A binder for this site had to deal with two kinds of chemistry side by side: a strand rich in valines, with backbone groups available for hydrogen bonding, and a helix that mixed leucines with charged arginines and glutamates. The problem was to cover the greasy parts without leaving polar groups buried and unpaired. The target was the molybdopterin synthase sulfur carrier subunit from Actinomycetota.

Its sequence, possibly one domain of the protein, was: MGRVPVQANGISVTVRYFAAARAAAGAESETVVVVRPGTTVGELVERLAVRGSRLAEVLSRCSYLCDGIAVRDETQSLRSGDTIDVLPPFSGG

The starting binder was a nanobody, numbered here sequentially along its chain: DVQLVESGGGLVQPGGSLRLSCAASGFLDPRSLFGWFRQAPGKEREFIGSISYNGDLIFYAVSEKGRFTISRDNSKNTLYLQMNSLRPEDTAVYYCAAFQRRGGKALDYWGQGTLVTVSS

Backbone model:
Amino acid sequence: MGRVPVQANGISVTVRYFAAARAAAGAESETVVVVRPGTTVGELVERLAVRGSRLAEVLSRCSYLCDGIAVRDETQSLRSGDTIDVLPPFSGG
Amino acid sequence: DVQLVESGGGLVQPGGSLRLSCAASGFLDPRSLFGWFRQAPGKEREFIGSISYNGDLIFYAVSEKGRFTISRDNSKNTLYLQMNSLRPEDTAVYYCAAFQRRGGKALDYWGQGTLVTVSS
Repeated sequence: MGRVPVQANGISVTVRYFAAARAAAGAESETVVVVRPGTTVGELVERLAVRGSRLAEVLSRCSYLCDGIAVRDETQSLRSGDTIDVLPPFSGG
Repeated sequence: DVQLVESGGGLVQPGGSLRLSCAASGFLDPRSLFGWFRQAPGKEREFIGSISYNGDLIFYAVSEKGRFTISRDNSKNTLYLQMNSLRPEDTAVYYCAAFQRRGGKALDYWGQGTLVTVSS
């Protein structure tokens, strides 16, 4: 379990990267501390995409699970302990 | 336009601590990311963690297991990496980076790196 960051008042979620998303992110998973209440899955993905054009491109084609359940509505808020799986499509591309 | 300068690297014994600093100059959008990466000899560059410039999101690679903490000072132009319980496997060149998007374009900025050696 990772340490709580310096600004420890936020919620903590885990992002797990699969297949091409793993290479693009440079990590298999990461912990995200969400300091602002009400941050949504969609906002999180948008903020991850800032980290580089390769990751942004991959994320634009991914689907997402939250605790194993498909995210159909990206406006759902993140909650502490959530696990977000980043699943690129298998395209053979 | 954005320039990043790392400092604080050096030789440290296993179990020790170091704090790396990254001084940034130039304009960064509040939603930009400040991040730390490292690269050991013969390995791919590895993400350590990042923080948004406005502080609303902090990201850590799980592989660090809570030993590393990212912070910034109140000026928001200096990023820190506090590294504790250092191991020989942490020996690498550590890079500060800033990432932002303007008009849909990714703008990535990198420092020159600072060497951290963990050895007896």

Every structure and outcome that follows was predicted by computer, and none was tested experimentally. Each step made one or more substitutions in the running best, which at first was the starting design.

## Step 1: I58V

The first substitution shortened I58, in the binder's CDR2, whose backbone hydrogen-bonded to that of target V33. Computed binding stayed about level, and the starting design was kept. Valine made the same bond, suggesting that the missing methyl group mattered little.

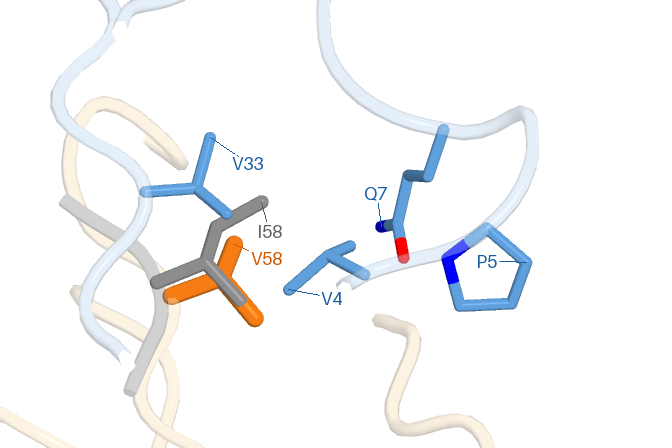
I58V near target V33, with the old side chain in gray, the new one in orange and target residues in blue. Each close-up shows one of several predicted models, with close polar atoms joined by dashes; the text follows the consensus of the predictions, so the two can differ.

## Step 2: S50D and S52N

Two CDR2 serines changed together: S50, which grazed target R51, and S52, which grazed target R47. Computed binding went down, and the pair was dropped. D50 gained a salt bridge to target R47 and N52 stayed peripheral, but the binder sat differently on the target. That rearrangement may have cost more than the new charge pair supplied.

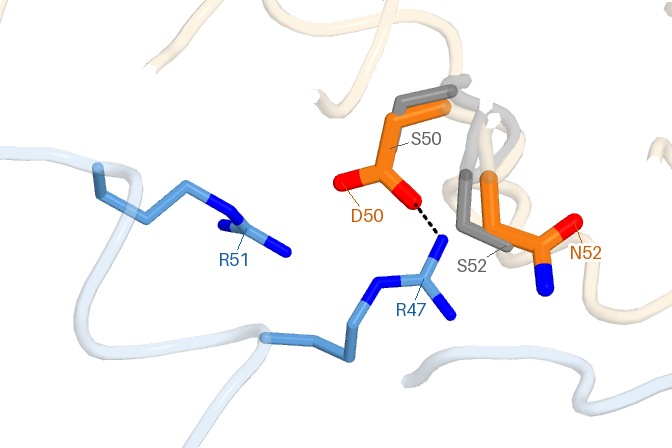
S50D and S52N beside target R47 and R51, with the old binder overlaid on the new pose.

## Step 3: L57F, F99L and Q100D

In CDR2, L57 lay against target V34 and R47. In CDR3, F99 rested on target V50 and R51, while Q100 only brushed V50. The trio left computed binding about where it was and was not kept. F57 extended its reach to target T39, E43 and L44, whereas L99 let go of target V50, so gains and losses may have cancelled.

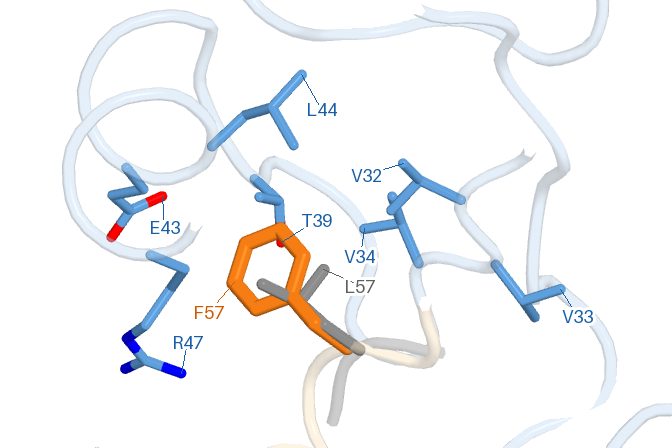
L57F among target V34, T39, E43, L44 and R47.

## Step 4: L33W

L33, in CDR1, sat against V50 and R51 of the target helix. With tryptophan there, computed binding fell sharply, and the binder could no longer be placed reliably. The double ring was probably too bulky for the space that leucine had occupied, and L33 stayed.

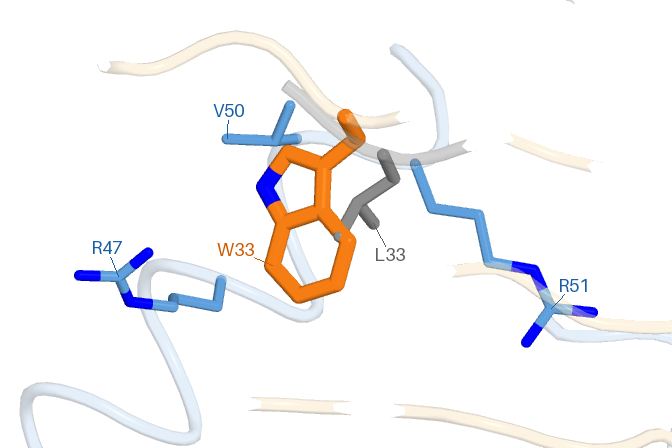
L33W beside target R47, V50 and R51.

## Step 5: Q100M and A106Y

Both substitutions were in CDR3, where Q100 skimmed target V50 and A106 touched target S53. Computed binding went up, making this the running best. Y106 spread across target V50, G52, S53 and A56, while M100 remained marginal. The binder also shifted, bringing its F59 onto target L44 and its L33 off target R51. A broad ring covering surface that alanine could not reach was the likelier cause, though neither substitution was tried alone.

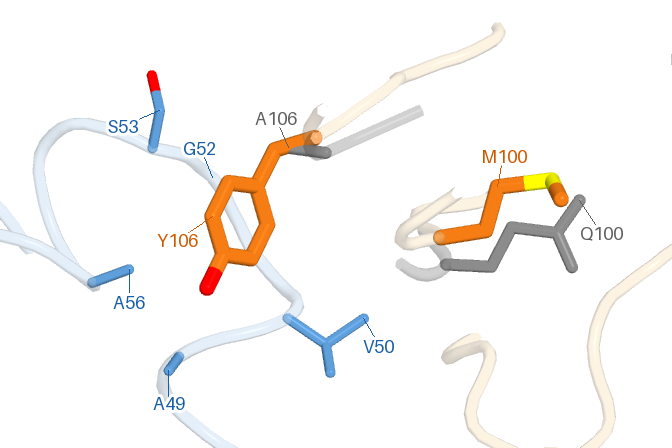
A106Y and Q100M with target V50, G52, S53 and A56.

## Step 6: I58T

Threonine next replaced binder I58, the backbone partner of target V33. The result was a steep drop in computed binding, with no dependable arrangement of the complex, so isoleucine remained. Valine, nearly the same shape as threonine, had been tolerated in the starting design. The polar hydroxyl was therefore a suspect, but the backbone contact did not explain so large a loss.

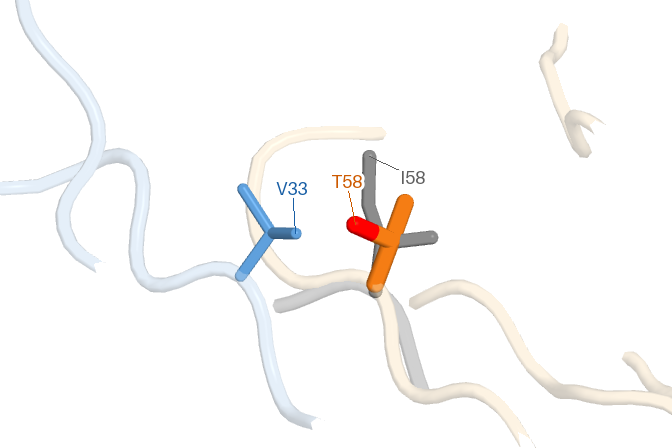
I58T near target V33, with the variant overlaid on the earlier design's pose.

## Step 7: I58Y

The same isoleucine, paired with target V33, then became tyrosine. Computed binding hardly moved, and the running best stood. Y58 kept the backbone bond and leaned on target V35. Elsewhere the binder gained contacts with target R51 and G26, but its F59 lost target L44. Position 58 seemed to accept different sizes, provided the side chain offered enough nonpolar surface.

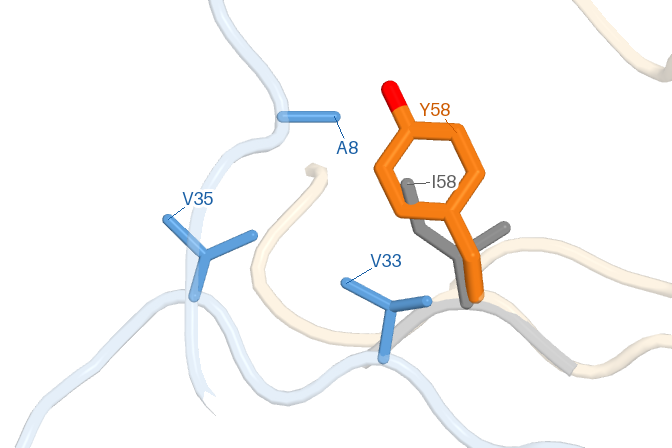
I58Y with target A8, V33 and V35.

## Step 8: D56I

D56, in CDR2, made a backbone hydrogen bond to target V35 and salt bridges to target R36 and R47. Swapping it for isoleucine sent computed binding far down. I56 preserved the backbone bond and lay against target R36, and new packing appeared elsewhere, but both salt bridges were gone. Nonpolar contact apparently could not replace a negative charge beside these arginines, and the aspartate was retained.

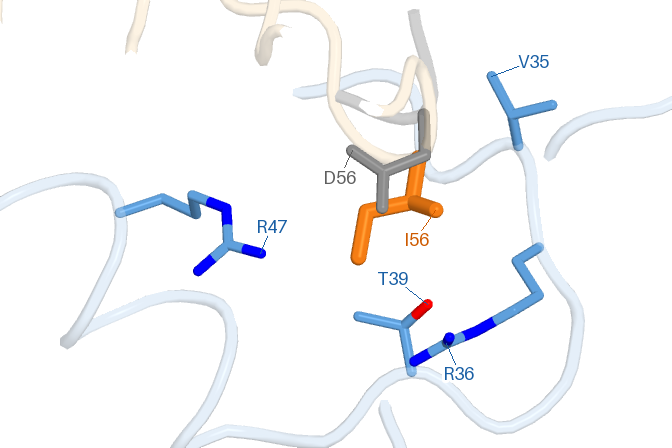
D56I among target V35, R36, T39 and R47.

## Step 9: G55F, D56W and F59Y

Three CDR2 residues grew at once. G55 had grazed target V35, D56 had paired with target R36 and R47, and F59 had nestled among target V32, L44 and L48. Computed binding plunged, and the variant was discarded. No trustworthy complex emerged, so added bulk, lost charge and a hydroxyl in a greasy patch all remained possible causes.

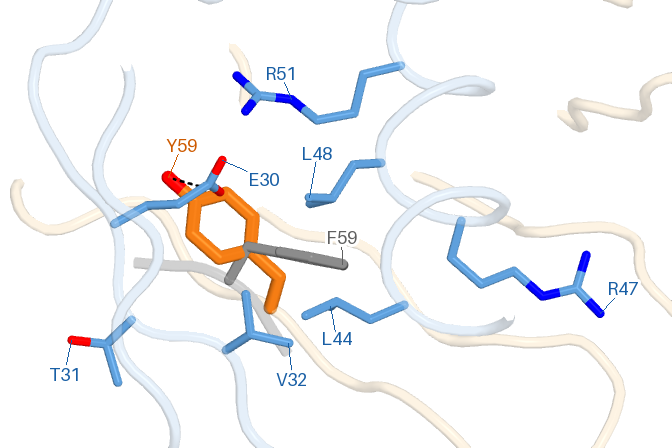
F59Y with target V32, L44, L48 and their neighbors.

## Step 10: F59W

Here binder F59 changed alone, in its seat on target V32, L44 and L48. Computed binding went down a long way, so phenylalanine stayed. Tryptophan still touched those residues and added target R47, while binder Y60 came off target V33. The contacts hardly accounted for the size of the loss, although the larger ring may have disturbed the fit along the strand.

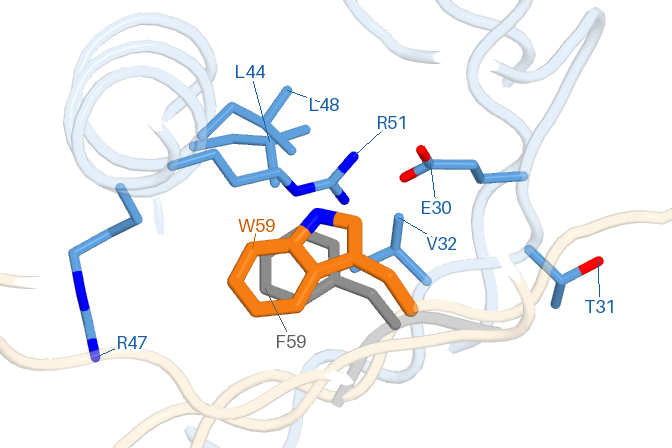
F59W among target V32, L44, R47 and L48.

## Step 11: F59E

Glutamate then took the place of binder F59 against target V32, L44 and L48. A large fall in computed binding ruled it out, and the prediction settled on no clear docking. Although target arginines stood nearby, the immediate partners were hydrocarbons, and burying a carboxylate among them was probably costly.

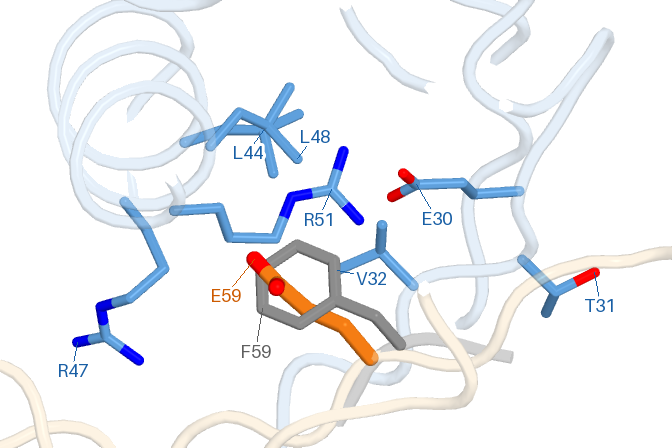
F59E with target V32, L44, R47, L48 and R51.

## Step 12: D56L, F59H and Y106F

This step altered binder D56, partner of target R36 and R47; binder F59, on target V32, L44 and L48; and binder Y106, on target V50, G52, S53 and A56. Computed binding dropped heavily, the binder's placement became uncertain, and nothing was kept. Earlier results made the changes at 56 and 59 plausible causes, leaving the value of the tyrosine hydroxyl unknown.

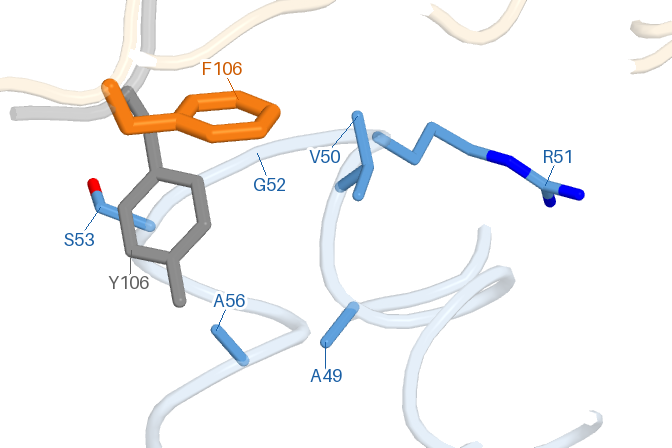
Y106F near target A49, V50, G52 and S53, with the variant overlaid on the earlier design's pose.

## Step 13: D56W, I58M and F59L

In CDR2, D56 and I58 bonded to the target backbone at V35 and V33, and F59 covered the patch around target L48. Replacing all three drove computed binding far down, and the running best was unchanged. Without a credible complex, the effects could not be separated, though losing the aspartate's salt bridges might have been enough.

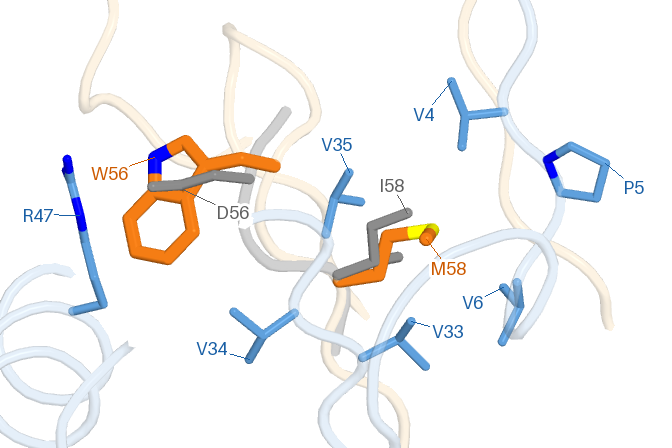
D56W and I58M with target V33, V34, V35 and R47.

## Step 14: F99V and Y106R

Back in CDR3, F99 lay on target V50 and R51, and Y106 on target V50, G52, S53 and A56. Computed binding sank steeply, and both substitutions were set aside. V99 held only target V50, R106 held only target G52, and the binder's salt bridges to target E46 and R47 disappeared. Removing two rings and adding a positive charge near an arginine-rich surface could both have contributed.

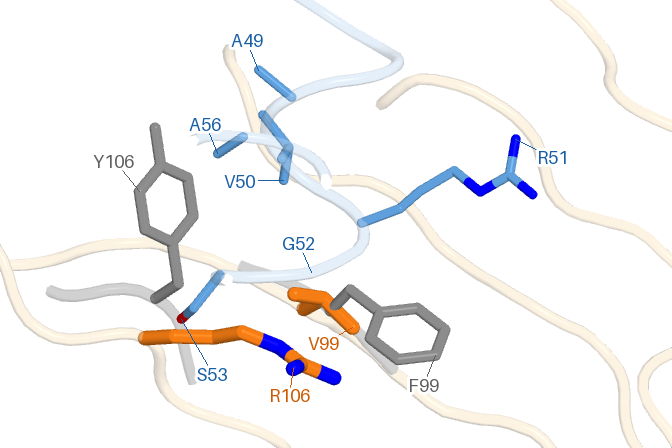
Y106R and F99V with target V50, R51, G52, S53 and A56.

## Step 15: F59L

Leucine was now tried by itself in place of binder F59, which contacted target V32, L44 and L48. Computed binding went down, though less than with tryptophan or glutamate, and F59 was kept. L59 no longer reached target L44, and the binder shifted, losing contacts with target V33, V34 and E46. Leucine seemed to offer suitable chemistry but too little reach.

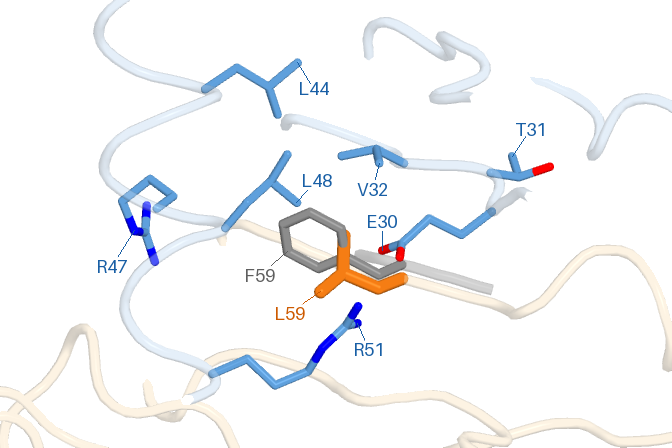
F59L beside target V32, L44 and L48.

## Step 16: R31D

R31, in CDR1, formed a salt bridge with target E46 but also sat near the like charge of target R47. With its charge reversed, computed binding rose, and the variant became the running best. D31 gave up the salt bridge and merely brushed target V50. Relief of repulsion was a reasonable explanation: the arginine's positive surroundings may have outweighed its one favorable pairing.

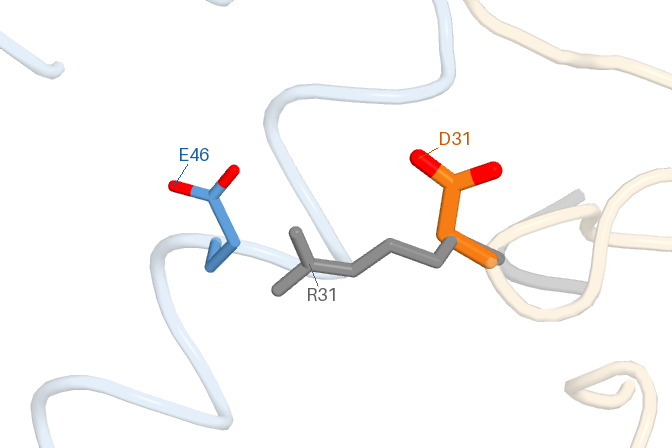
R31D near target E46.

## Step 17: G55V, D56M and R101N

Binder G55 lightly touched target V35, binder D56 bridged to target R36 and R47, and R101 in CDR3 skimmed target E46 and V50. Computed binding fell a long way, and the set was dropped. V55 and N101 stayed marginal, while M56 kept the backbone bond to target V35 but had no charge to offer. Binder D31 picked up a salt bridge to target R47, and binder Y106 lost target V50. As in step 8, removing D56 was the likeliest cause, though here it was not isolated.

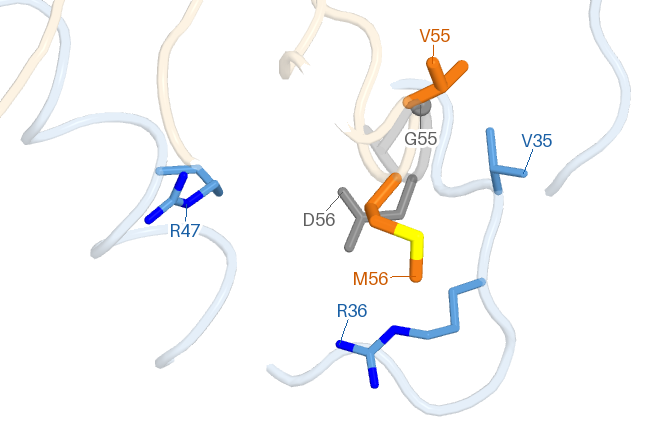
D56M and G55V with target V35, R36 and R47.

## Step 18: S52T, F99K and R101V

By now binder S52 hydrogen-bonded to target R47. In CDR3, F99 still rested on target V50 and R51, and R101 grazed target E46 and V50. Computed binding went up, and all three substitutions were carried forward. T52 lay against target R47, K99 against target R51, and V101 just reached target V50, while binder L33 regained target R51. Threonine's methyl and lysine's hydrocarbon stem may have suited the long arginine side chains, but the contacts singled out no one cause.

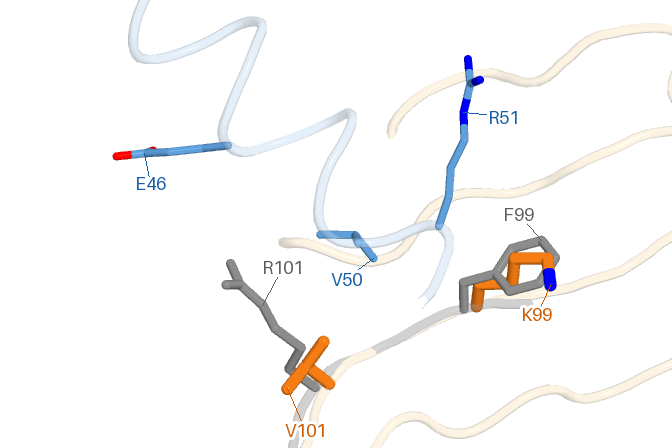
F99K and R101V with target E46, V50 and R51.

## What the target wanted

The design from step 18 was the best overall, with computed binding far above that of the start. It carried R31D, S52T, F99K, Q100M, R101V and A106Y, and its interface was predicted with confidence.

Its sequence was: DVQLVESGGGLVQPGGSLRLSCAASGFLDPDSLFGWFRQAPGKEREFIGSITYNGDLIFYAVSEKGRFTISRDNSKNTLYLQMNSLRPEDTAVYYCAAKMVRGGKYLDYWGQGTLVTVSS

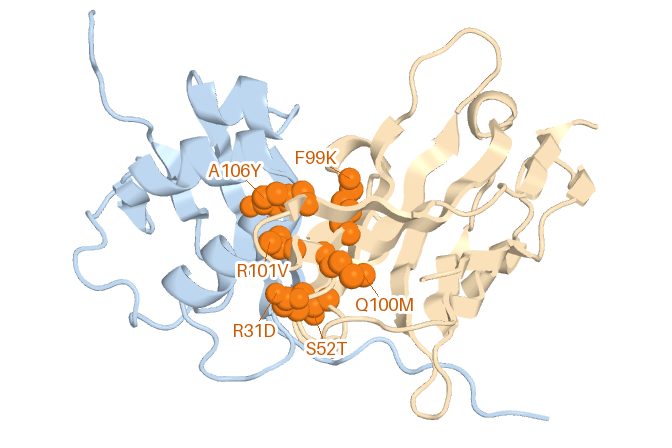
The final complex, with the target in pale blue, the binder in pale orange and side chains that differ from the start as orange spheres.

The predictions favored a binder whose backbone at positions 56, 58 and 60 paired with target V35, V33 and T31. Two side chains along that stretch appeared to anchor it. Position 56 favored aspartate, which ended up salt-bridged to target R36, and position 59 favored phenylalanine, fitted against target V32, L44 and L48. Binder L57 added nonpolar packing, while position 58 tolerated valine or tyrosine in place of isoleucine.

Along the helix, the favored binder kept a leucine at 33 against target V50 and R51 and had aspartate rather than arginine at 31. Its tyrosine at 106 covered target V50, G52 and S53 and hydrogen-bonded to the backbone of target A49. That tyrosine, like binder T52 and K99, was supported only in combination with other substitutions.

The predictions argued against removing the charge at binder position 56, putting a larger, smaller or charged side chain at 59, or introducing threonine at 58 or tryptophan at 33. They favored preserving the fit of the CDR2 anchors and seeking gains around them, since an extra contact or salt bridge did not by itself ensure higher computed binding.